# A nanobody against a chitin-binding domain

The target, a chitin-binding type-2 domain-containing protein, poses a problem of mixed chemistry. At this site, tryptophan rings lie beside an aspartate and an arginine, so a binder has to cover aromatic surface while leaving charged groups paired or in water. Every structure and binding outcome here is computed, and none is measured.

Target sequence: MRSFNLFAVLSYSVLAVAFTCPKEDIMRTKCMGPKDCLYPNPDNCETFIHCEVNADGVSGRPTVKKCPADLLWNDEKKWCDWPRYSTCPPCSAE

Starting nanobody: QVQLQESGGGLVQPGGSLRLSCAASGTVLSEIQVGWYRQAPGKERELVASIYPDGTIRYAESVEGRFTISRDNVKNTLYLQMNSLKPEDTAMYYCRDLQGYSWGQGTQVTVSS

Predicted complex (target, then binder):
Amino acid sequence: MRSFNLFAVLSYSVLAVAFTCPKEDIMRTKCMGPKDCLYPNPDNCETFIHCEVNADGVSGRPTVKKCPADLLWNDEKKWCDWPRYSTCPPCSAE
Amino acid sequence: QVQLQESGGGLVQPGGSLRLSCAASGTVLSEIQVGWYRQAPGKERELVASIYPDGTIRYAESVEGRFTISRDNVKNTLYLQMNSLKPEDTAMYYCRDLQGYSWGQGTQVTVSS
Repeated sequence: MRSFNLFAVLSYSVLAVAFTCPKEDIMRTKCMGPKDCLYPNPDNCETFIHCEVNADGVSGRPTVKKCPADLLWNDEKKWCDWPRYSTCPPCSAE
Repeated sequence: QVQLQESGGGLVQPGGSLRLSCAASGTVLSEIQVGWYRQAPGKERELVASIYPDGTIRYAESVEGRFTISRDNVKNTLYLQMNSLKPEDTAMYYCRDLQGYSWGQGTQVTVSS
């Protein structure tokens, strides 16, 4: 009789996201505003990229963030939006 | 900590109107994306309308032109004005903080002749 339930260990390795955080945006805004340093993830419209400012104050570390369920990224508005209003380049938003 | 309380549901004839309210505490509605979901019998919950902090409003296509979402920042209360109601609008309606986990208890809307 089988007796063990193994939970898959969800190991999120913080491997470098392929995205490079734009230094110009970081230097200009310091990512202080609620819409600053947010970018589309071209691989997944259900997500977006948030850059955190590094200690040097000019470079950033990208992190992929997930939109709430049923929503897709709107890069014009810098928020997660209804699919028909999404702008997720190059995804087919609708 | 966050509490959302819906009210204003009821029984109404087709073509009638209802106004739902959602009183919030533990959060400031003008600082979050907040909206209305509904769940009809035997169906999954669906997003009906939402409002963003900057006042941007979104509607499901099935209710656009008939429903109006609004927010009263002084009362910290969300509203859904429902006009031209149809039997298909019969559902339990929920207020939700779409950026978090908070749901209201729901208020029943029944459209029947």

Numbering runs sequentially along each chain rather than by an antibody scheme. The starting model leans on CDR2 and the neighbouring framework, which meet the target between Trp79 and Tyr85. Each mutant is made from the baseline, the best nanobody so far, and compared with it.

## 1. Positions 52, 58 and 59

We change tyrosine 52 to glycine, arginine 58 to glutamine and tyrosine 59 to valine, all in CDR2. Tyr52 rests against target Trp79 and hydrogen-bonds to the target's Asp81 and Cys80 backbone. Arg58 forms a salt bridge with target Asp81 and lies against target Trp82 and Tyr85. Tyr59's backbone hydrogen-bonds to target Arg84.

Predicted binding is much weaker, with no reliable placement of the nanobody. Losing a ring and a charge pair together probably removes too much support.

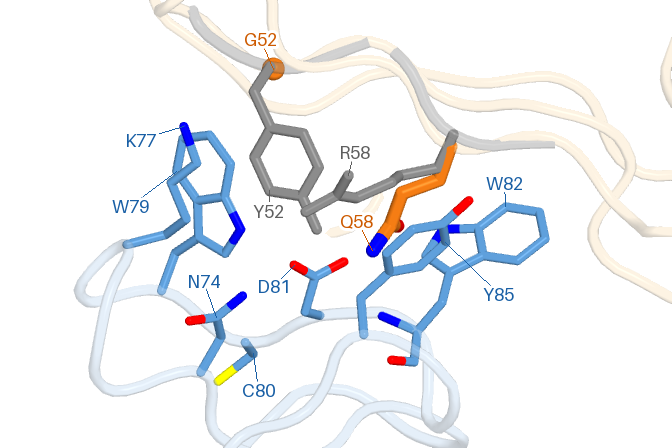
Arginine 58 to glutamine and tyrosine 52 to glycine are overlaid on the baseline pose, with old side chains gray, new ones orange and target residues, including Trp79 and Asp81, blue. In every panel, a dashed line is a polar contact in that particular model; a bond that most other predictions lack is treated as absent in the text.

## 2. Positions 54, 58 and 59

This mutant takes aspartate 54 to glutamine, arginine 58 to phenylalanine and tyrosine 59 to valine. The original residues meet target Trp79, Asp81 and Arg84, respectively.

The set is predicted to be severely damaging, and no convincing complex emerges. The missing positive charge is one possible cause.

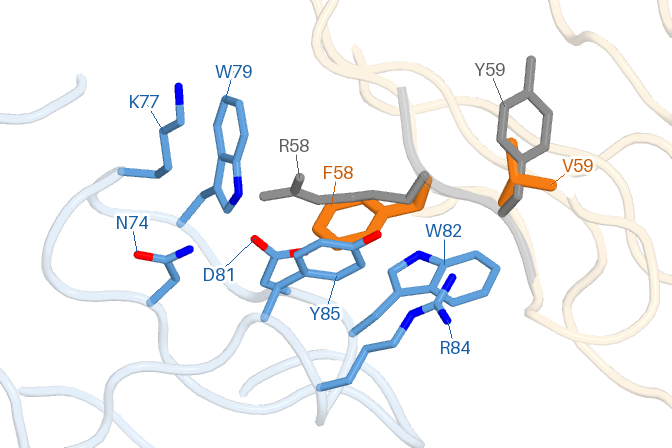
Arginine 58 to phenylalanine and tyrosine 59 to valine are superimposed near target Asp81, Trp82 and Arg84.

## 3. Positions 52, 57 and 99

Here we change tyrosine 52 to arginine, isoleucine 57 to threonine and, in CDR3, glutamine 99 to tyrosine. Only Tyr52 has steady contacts beforehand, with target Trp79, Cys80 and Asp81.

Predicted binding is much stronger, and all three changes enter the baseline. Tyr99 reaches target Phe48 and Pro68, a nonpolar patch that plausibly suits its ring. Arg52 keeps the Trp79 and Cys80 contacts but not the hydrogen bond to Asp81, while Thr57 finds no steady partner.

Elsewhere, Leu47 gains packing against target Ala69, as does Arg58 against target Asp81. Ser50 loses its hydrogen bond to target Trp82, and Glu61 its packing against target Arg84. No single change can yet take the credit.

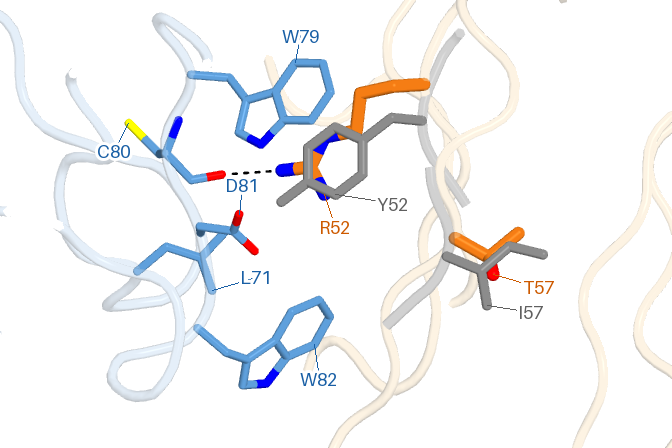
Tyrosine 52 to arginine and isoleucine 57 to threonine appear with target Trp79, Cys80 and Asp81.

## 4. Positions 52, 58 and 59

Next come arginine 52 to lysine, arginine 58 to glutamine and tyrosine 59 to serine. Their polar partners on the target are Cys80, Asp81 and Arg84, respectively.

Predicted binding is far weaker and the pose is uncertain. Lysine keeps a charge, but losing both guanidinium groups may cost hydrogen bonds and flat packing surface.

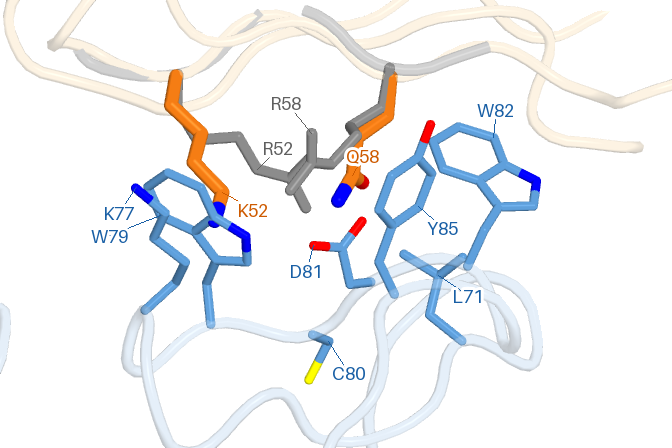
An overlay shows arginine 58 to glutamine and arginine 52 to lysine beside target Trp79, Asp81 and Trp82.

## 5. Position 58

Changing arginine 58 to asparagine alone tests the side chain that pairs with target Asp81 and leans on target Trp82 and Tyr85.

This is predicted to be highly damaging, leaving no trustworthy pose. Short, neutral asparagine probably supplies neither the reach nor the charge.

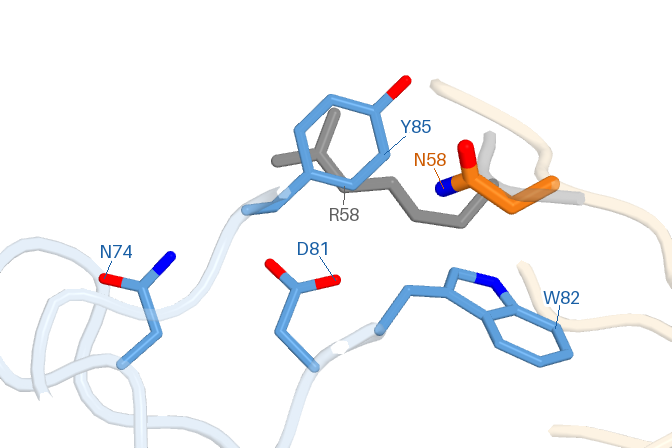
Arginine 58 to asparagine is shown with target Asp81, Trp82 and Tyr85.

## 6. Position 58

We now take arginine 58 to tyrosine, at the same junction of the target's aspartate and rings.

Predicted binding is much weaker, and the model cannot settle on an orientation. A ring and a hydroxyl apparently cannot replace the salt bridge.

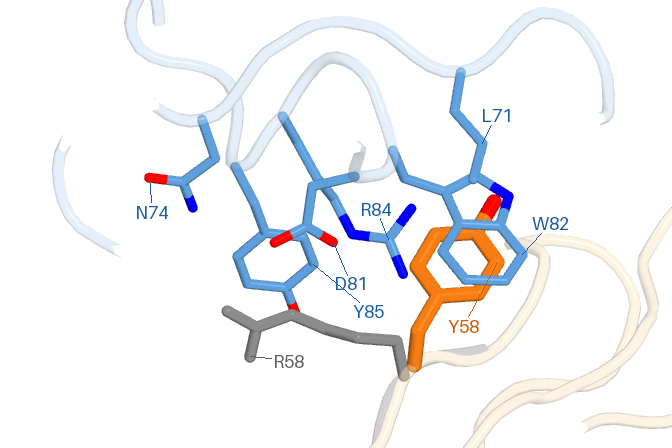
Arginine 58 to tyrosine is overlaid beside target Asp81, Trp82 and Tyr85.

## 7. Position 99

Reverting tyrosine 99 to glutamine replaces the ring lying on target Phe48 and Pro68.

The reversion is predicted to be very damaging, with no dependable complex. This isolates Tyr99 as important to the baseline, probably because it covers nonpolar surface that glutamine cannot.

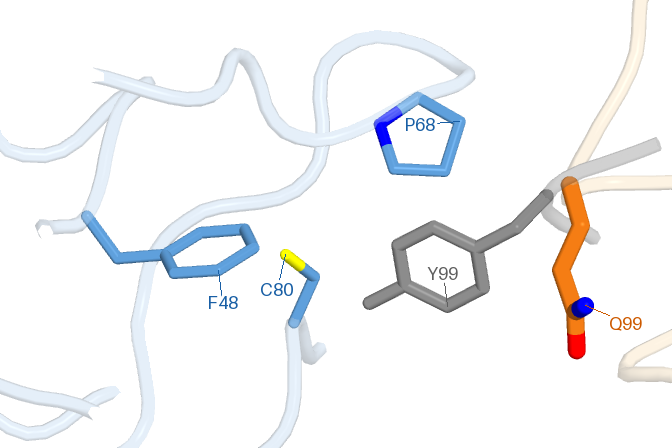
Tyrosine 99 to glutamine appears beside target Phe48 and Pro68.

## 8. Positions 52, 58 and 59

This mutant combines arginine 52 to serine, arginine 58 to tyrosine and tyrosine 59 to aspartate. The old residues contact the target stretch from Trp79 to Tyr85.

Far weaker binding is predicted, and the contacts are unresolved. Tyr58 is already predicted to be damaging alone, so the other changes cannot be judged.

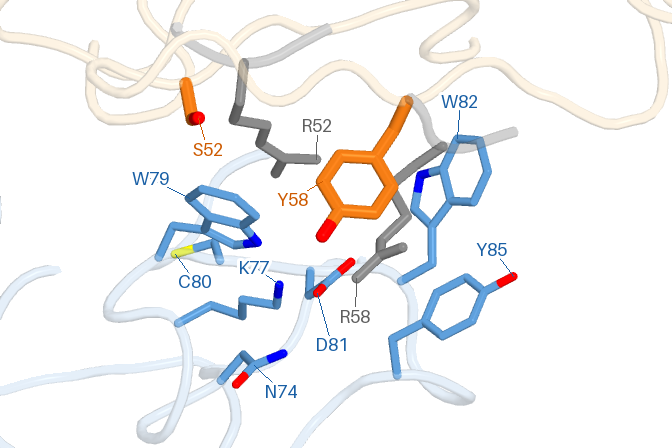
Arginine 58 to tyrosine and arginine 52 to serine are drawn with target Trp79, Asp81 and Trp82.

## 9. Position 52

We change arginine 52 to phenylalanine. The arginine lies against target Trp79 and hydrogen-bonds to the target's Cys80 backbone.

Predicted binding is weaker. Phe52 keeps the tryptophan contact, but its side chain cannot make the hydrogen bond, which likely explains the loss. Leu98 gains packing against target Pro68, while Ala60 comes away from target Trp82.

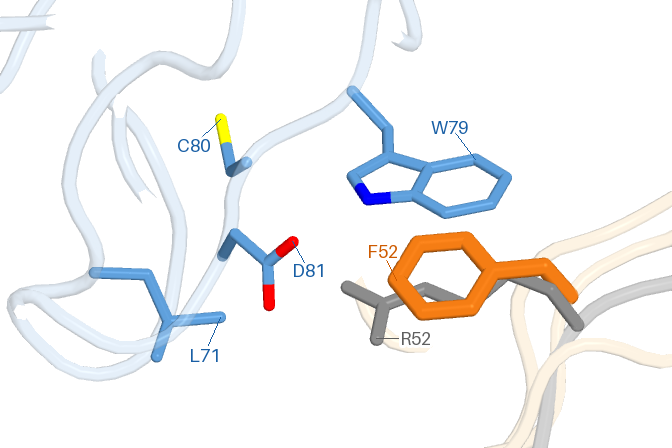
Arginine 52 to phenylalanine is shown near target Trp79 and Cys80.

## 10. Positions 33, 54 and 59

The changes are glutamine 33 to leucine in CDR1, aspartate 54 to tryptophan and tyrosine 59 to glutamine. Gln33 grazes target Trp79, Asp54 sits against it, and Tyr59's backbone meets target Arg84.

Together they are predicted to be strongly damaging, and no clear pose results. The bulky Trp54 might crowd the interface, though its effect is not isolated.

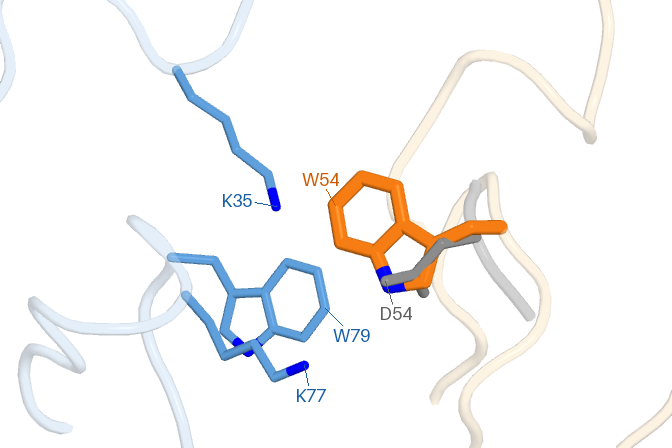
Aspartate 54 to tryptophan is superimposed near target Lys35, Lys77 and Trp79.

## 11. Positions 50, 98 and 99

We take serine 50 to arginine, leucine 98 to isoleucine and tyrosine 99 to tryptophan. Ser50 touches target Trp82, Leu98 brushes target Pro68, and Tyr99 covers target Phe48 and Pro68.

Predicted binding is much weaker, without a credible arrangement of the chains. The larger residues at 50 and 99 may not fit.

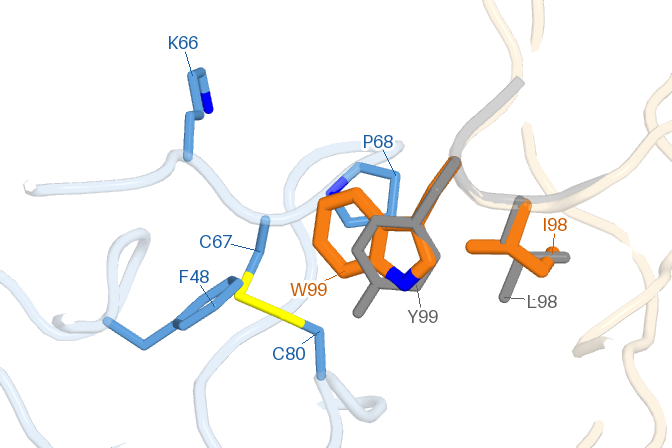
Tyrosine 99 to tryptophan and leucine 98 to isoleucine are overlaid by target Phe48 and Pro68.

## 12. Position 33

Glutamine 33 to methionine alters a residue that only skims target Trp79.

The change is predicted to be severely damaging. Met33 finds target Leu71, but Asp54 loses target Trp79 and Tyr99 loses target Phe48. The new hydrophobic contact seems to shift the nanobody away from more useful ones.

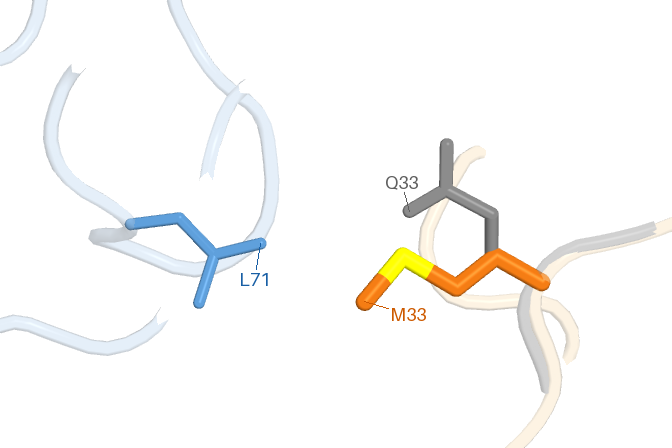
Glutamine 33 to methionine appears beside target Leu71, with the old binder superimposed on the new pose.

## 13. Position 58

Arginine 58 to phenylalanine now comes alone, replacing the partner of target Asp81, Trp82 and Tyr85.

Predicted binding is far weaker, with no well-defined pose. Aromatic packing probably cannot compensate for leaving the aspartate without this countercharge.

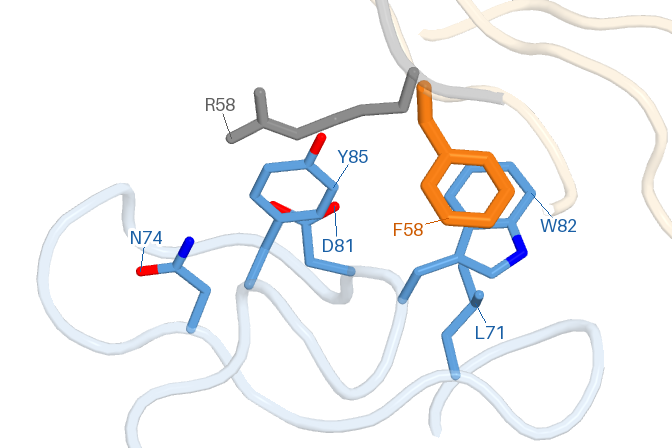
An overlay places arginine 58 to phenylalanine among target Asp81, Trp82 and Tyr85.

## 14. Positions 50, 56 and 58

Here we change serine 50 to glutamate, threonine 56 to isoleucine and arginine 58 to lysine. Ser50 and Thr56 touch target Trp82 and Trp79, respectively, and Arg58 pairs with target Asp81.

The combination is predicted to be very damaging, and its geometry is unreliable. Glutamate may repel that aspartate, or lysine may pack less well than arginine.

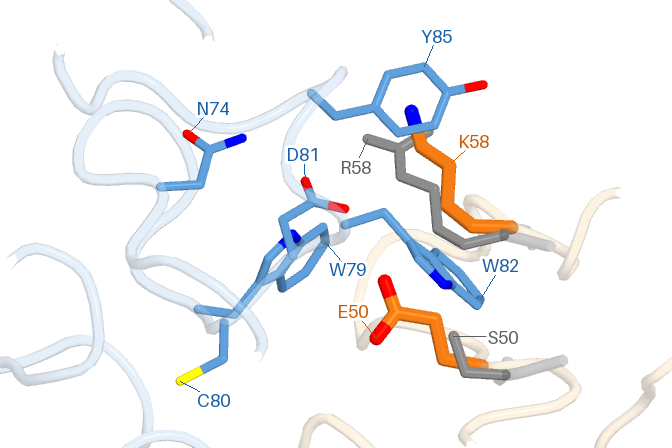
Arginine 58 to lysine and serine 50 to glutamate appear with target Asp81 and Trp82.

## 15. Position 58

Arginine 58 to tryptophan puts an indole where the arginine meets target Asp81, Trp82 and Tyr85.

Much weaker binding is predicted, and the nanobody cannot be placed with confidence. Extra ring area again seems a poor substitute for charge.

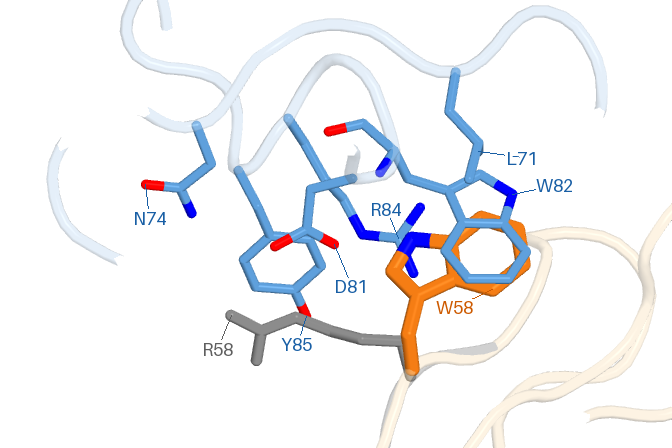
Arginine 58 to tryptophan is superimposed beside target Asp81, Trp82 and Tyr85.

## 16. Position 50

Serine 50 to threonine adds a methyl group to a CDR2 residue resting on target Trp82.

This is predicted to be advantageous, and Thr50 joins the baseline. It keeps that contact, while Leu98 settles onto target Pro68. The methyl may improve the fit, although the contacts do not show how this affects CDR3.

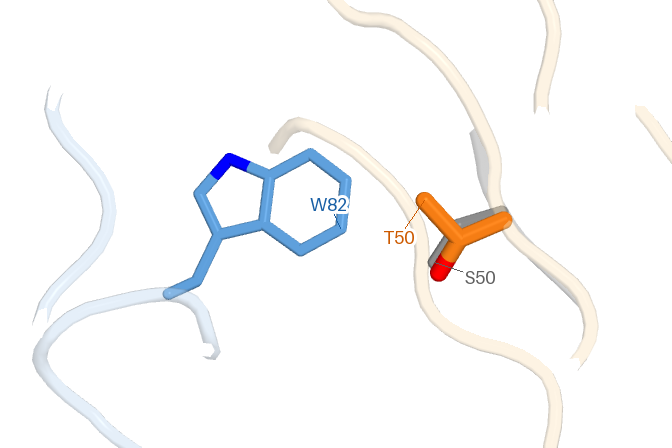
Serine 50 to threonine is shown against target Trp82.

## 17. Positions 28, 50 and 56

We change valine 28 to threonine in CDR1, threonine 50 to serine and threonine 56 to isoleucine. Val28 has no steady partner, while Thr50 and Thr56 touch target Trp82 and Trp79, respectively.

Predicted binding is far weaker and the pose is unresolved, so the baseline stands. Restoring serine undoes only a moderate gain, suggesting that another change contributes. Ile56, shared with mutant 14, is a suspect but is never tested alone.

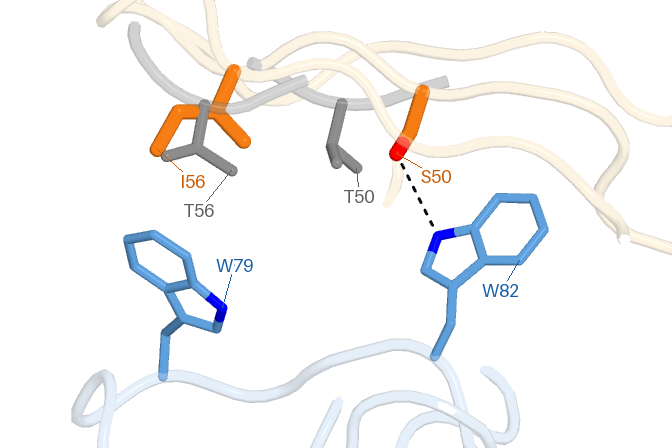
Threonine 50 to serine and threonine 56 to isoleucine are drawn with target Trp79 and Trp82.

## What this target wants

The best design is mutant 16, carrying Thr50, Arg52, Thr57 and Tyr99. Its predicted binding is much stronger than the starting nanobody's, though the modelled interface is only moderately confident.

Final nanobody: QVQLQESGGGLVQPGGSLRLSCAASGTVLSEIQVGWYRQAPGKERELVATIRPDGTTRYAESVEGRFTISRDNVKNTLYLQMNSLKPEDTAMYYCRDLYGYSWGQGTQVTVSS

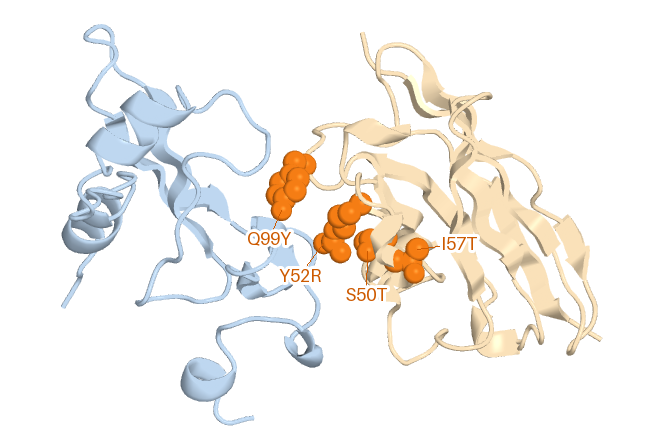
The whole complex shows the target in pale blue and the nanobody in pale orange, with changed side chains as orange spheres.

The predictions favor side chains that combine packing with polar bonds in CDR2. Arg58 pairs with target Asp81 while lying against target Trp82 and Tyr85. Arg52 covers target Trp79, hydrogen-bonds to the target's Cys80 backbone and, in the final model, also forms a salt bridge with that same aspartate. At position 50, threonine is preferred to serine against target Trp82. In CDR3, they favor tyrosine at 99 over target Phe48 and Pro68, with Leu98 alongside.

Around this core, Asp54 and Thr56 touch target Trp79, and framework Leu47 and Ala60 touch target Trp82, with Leu47 also reaching target Ala69 and Leu71. The nanobody's Glu64 and Tyr59 backbone hold target Arg84.

The predictions argue against asparagine or aromatic rings at 58, phenylalanine at 52, glutamine at 99 and methionine at 33. Long charged residues at 50 and isoleucine at 56 also deserve caution, though that evidence comes only from combined changes.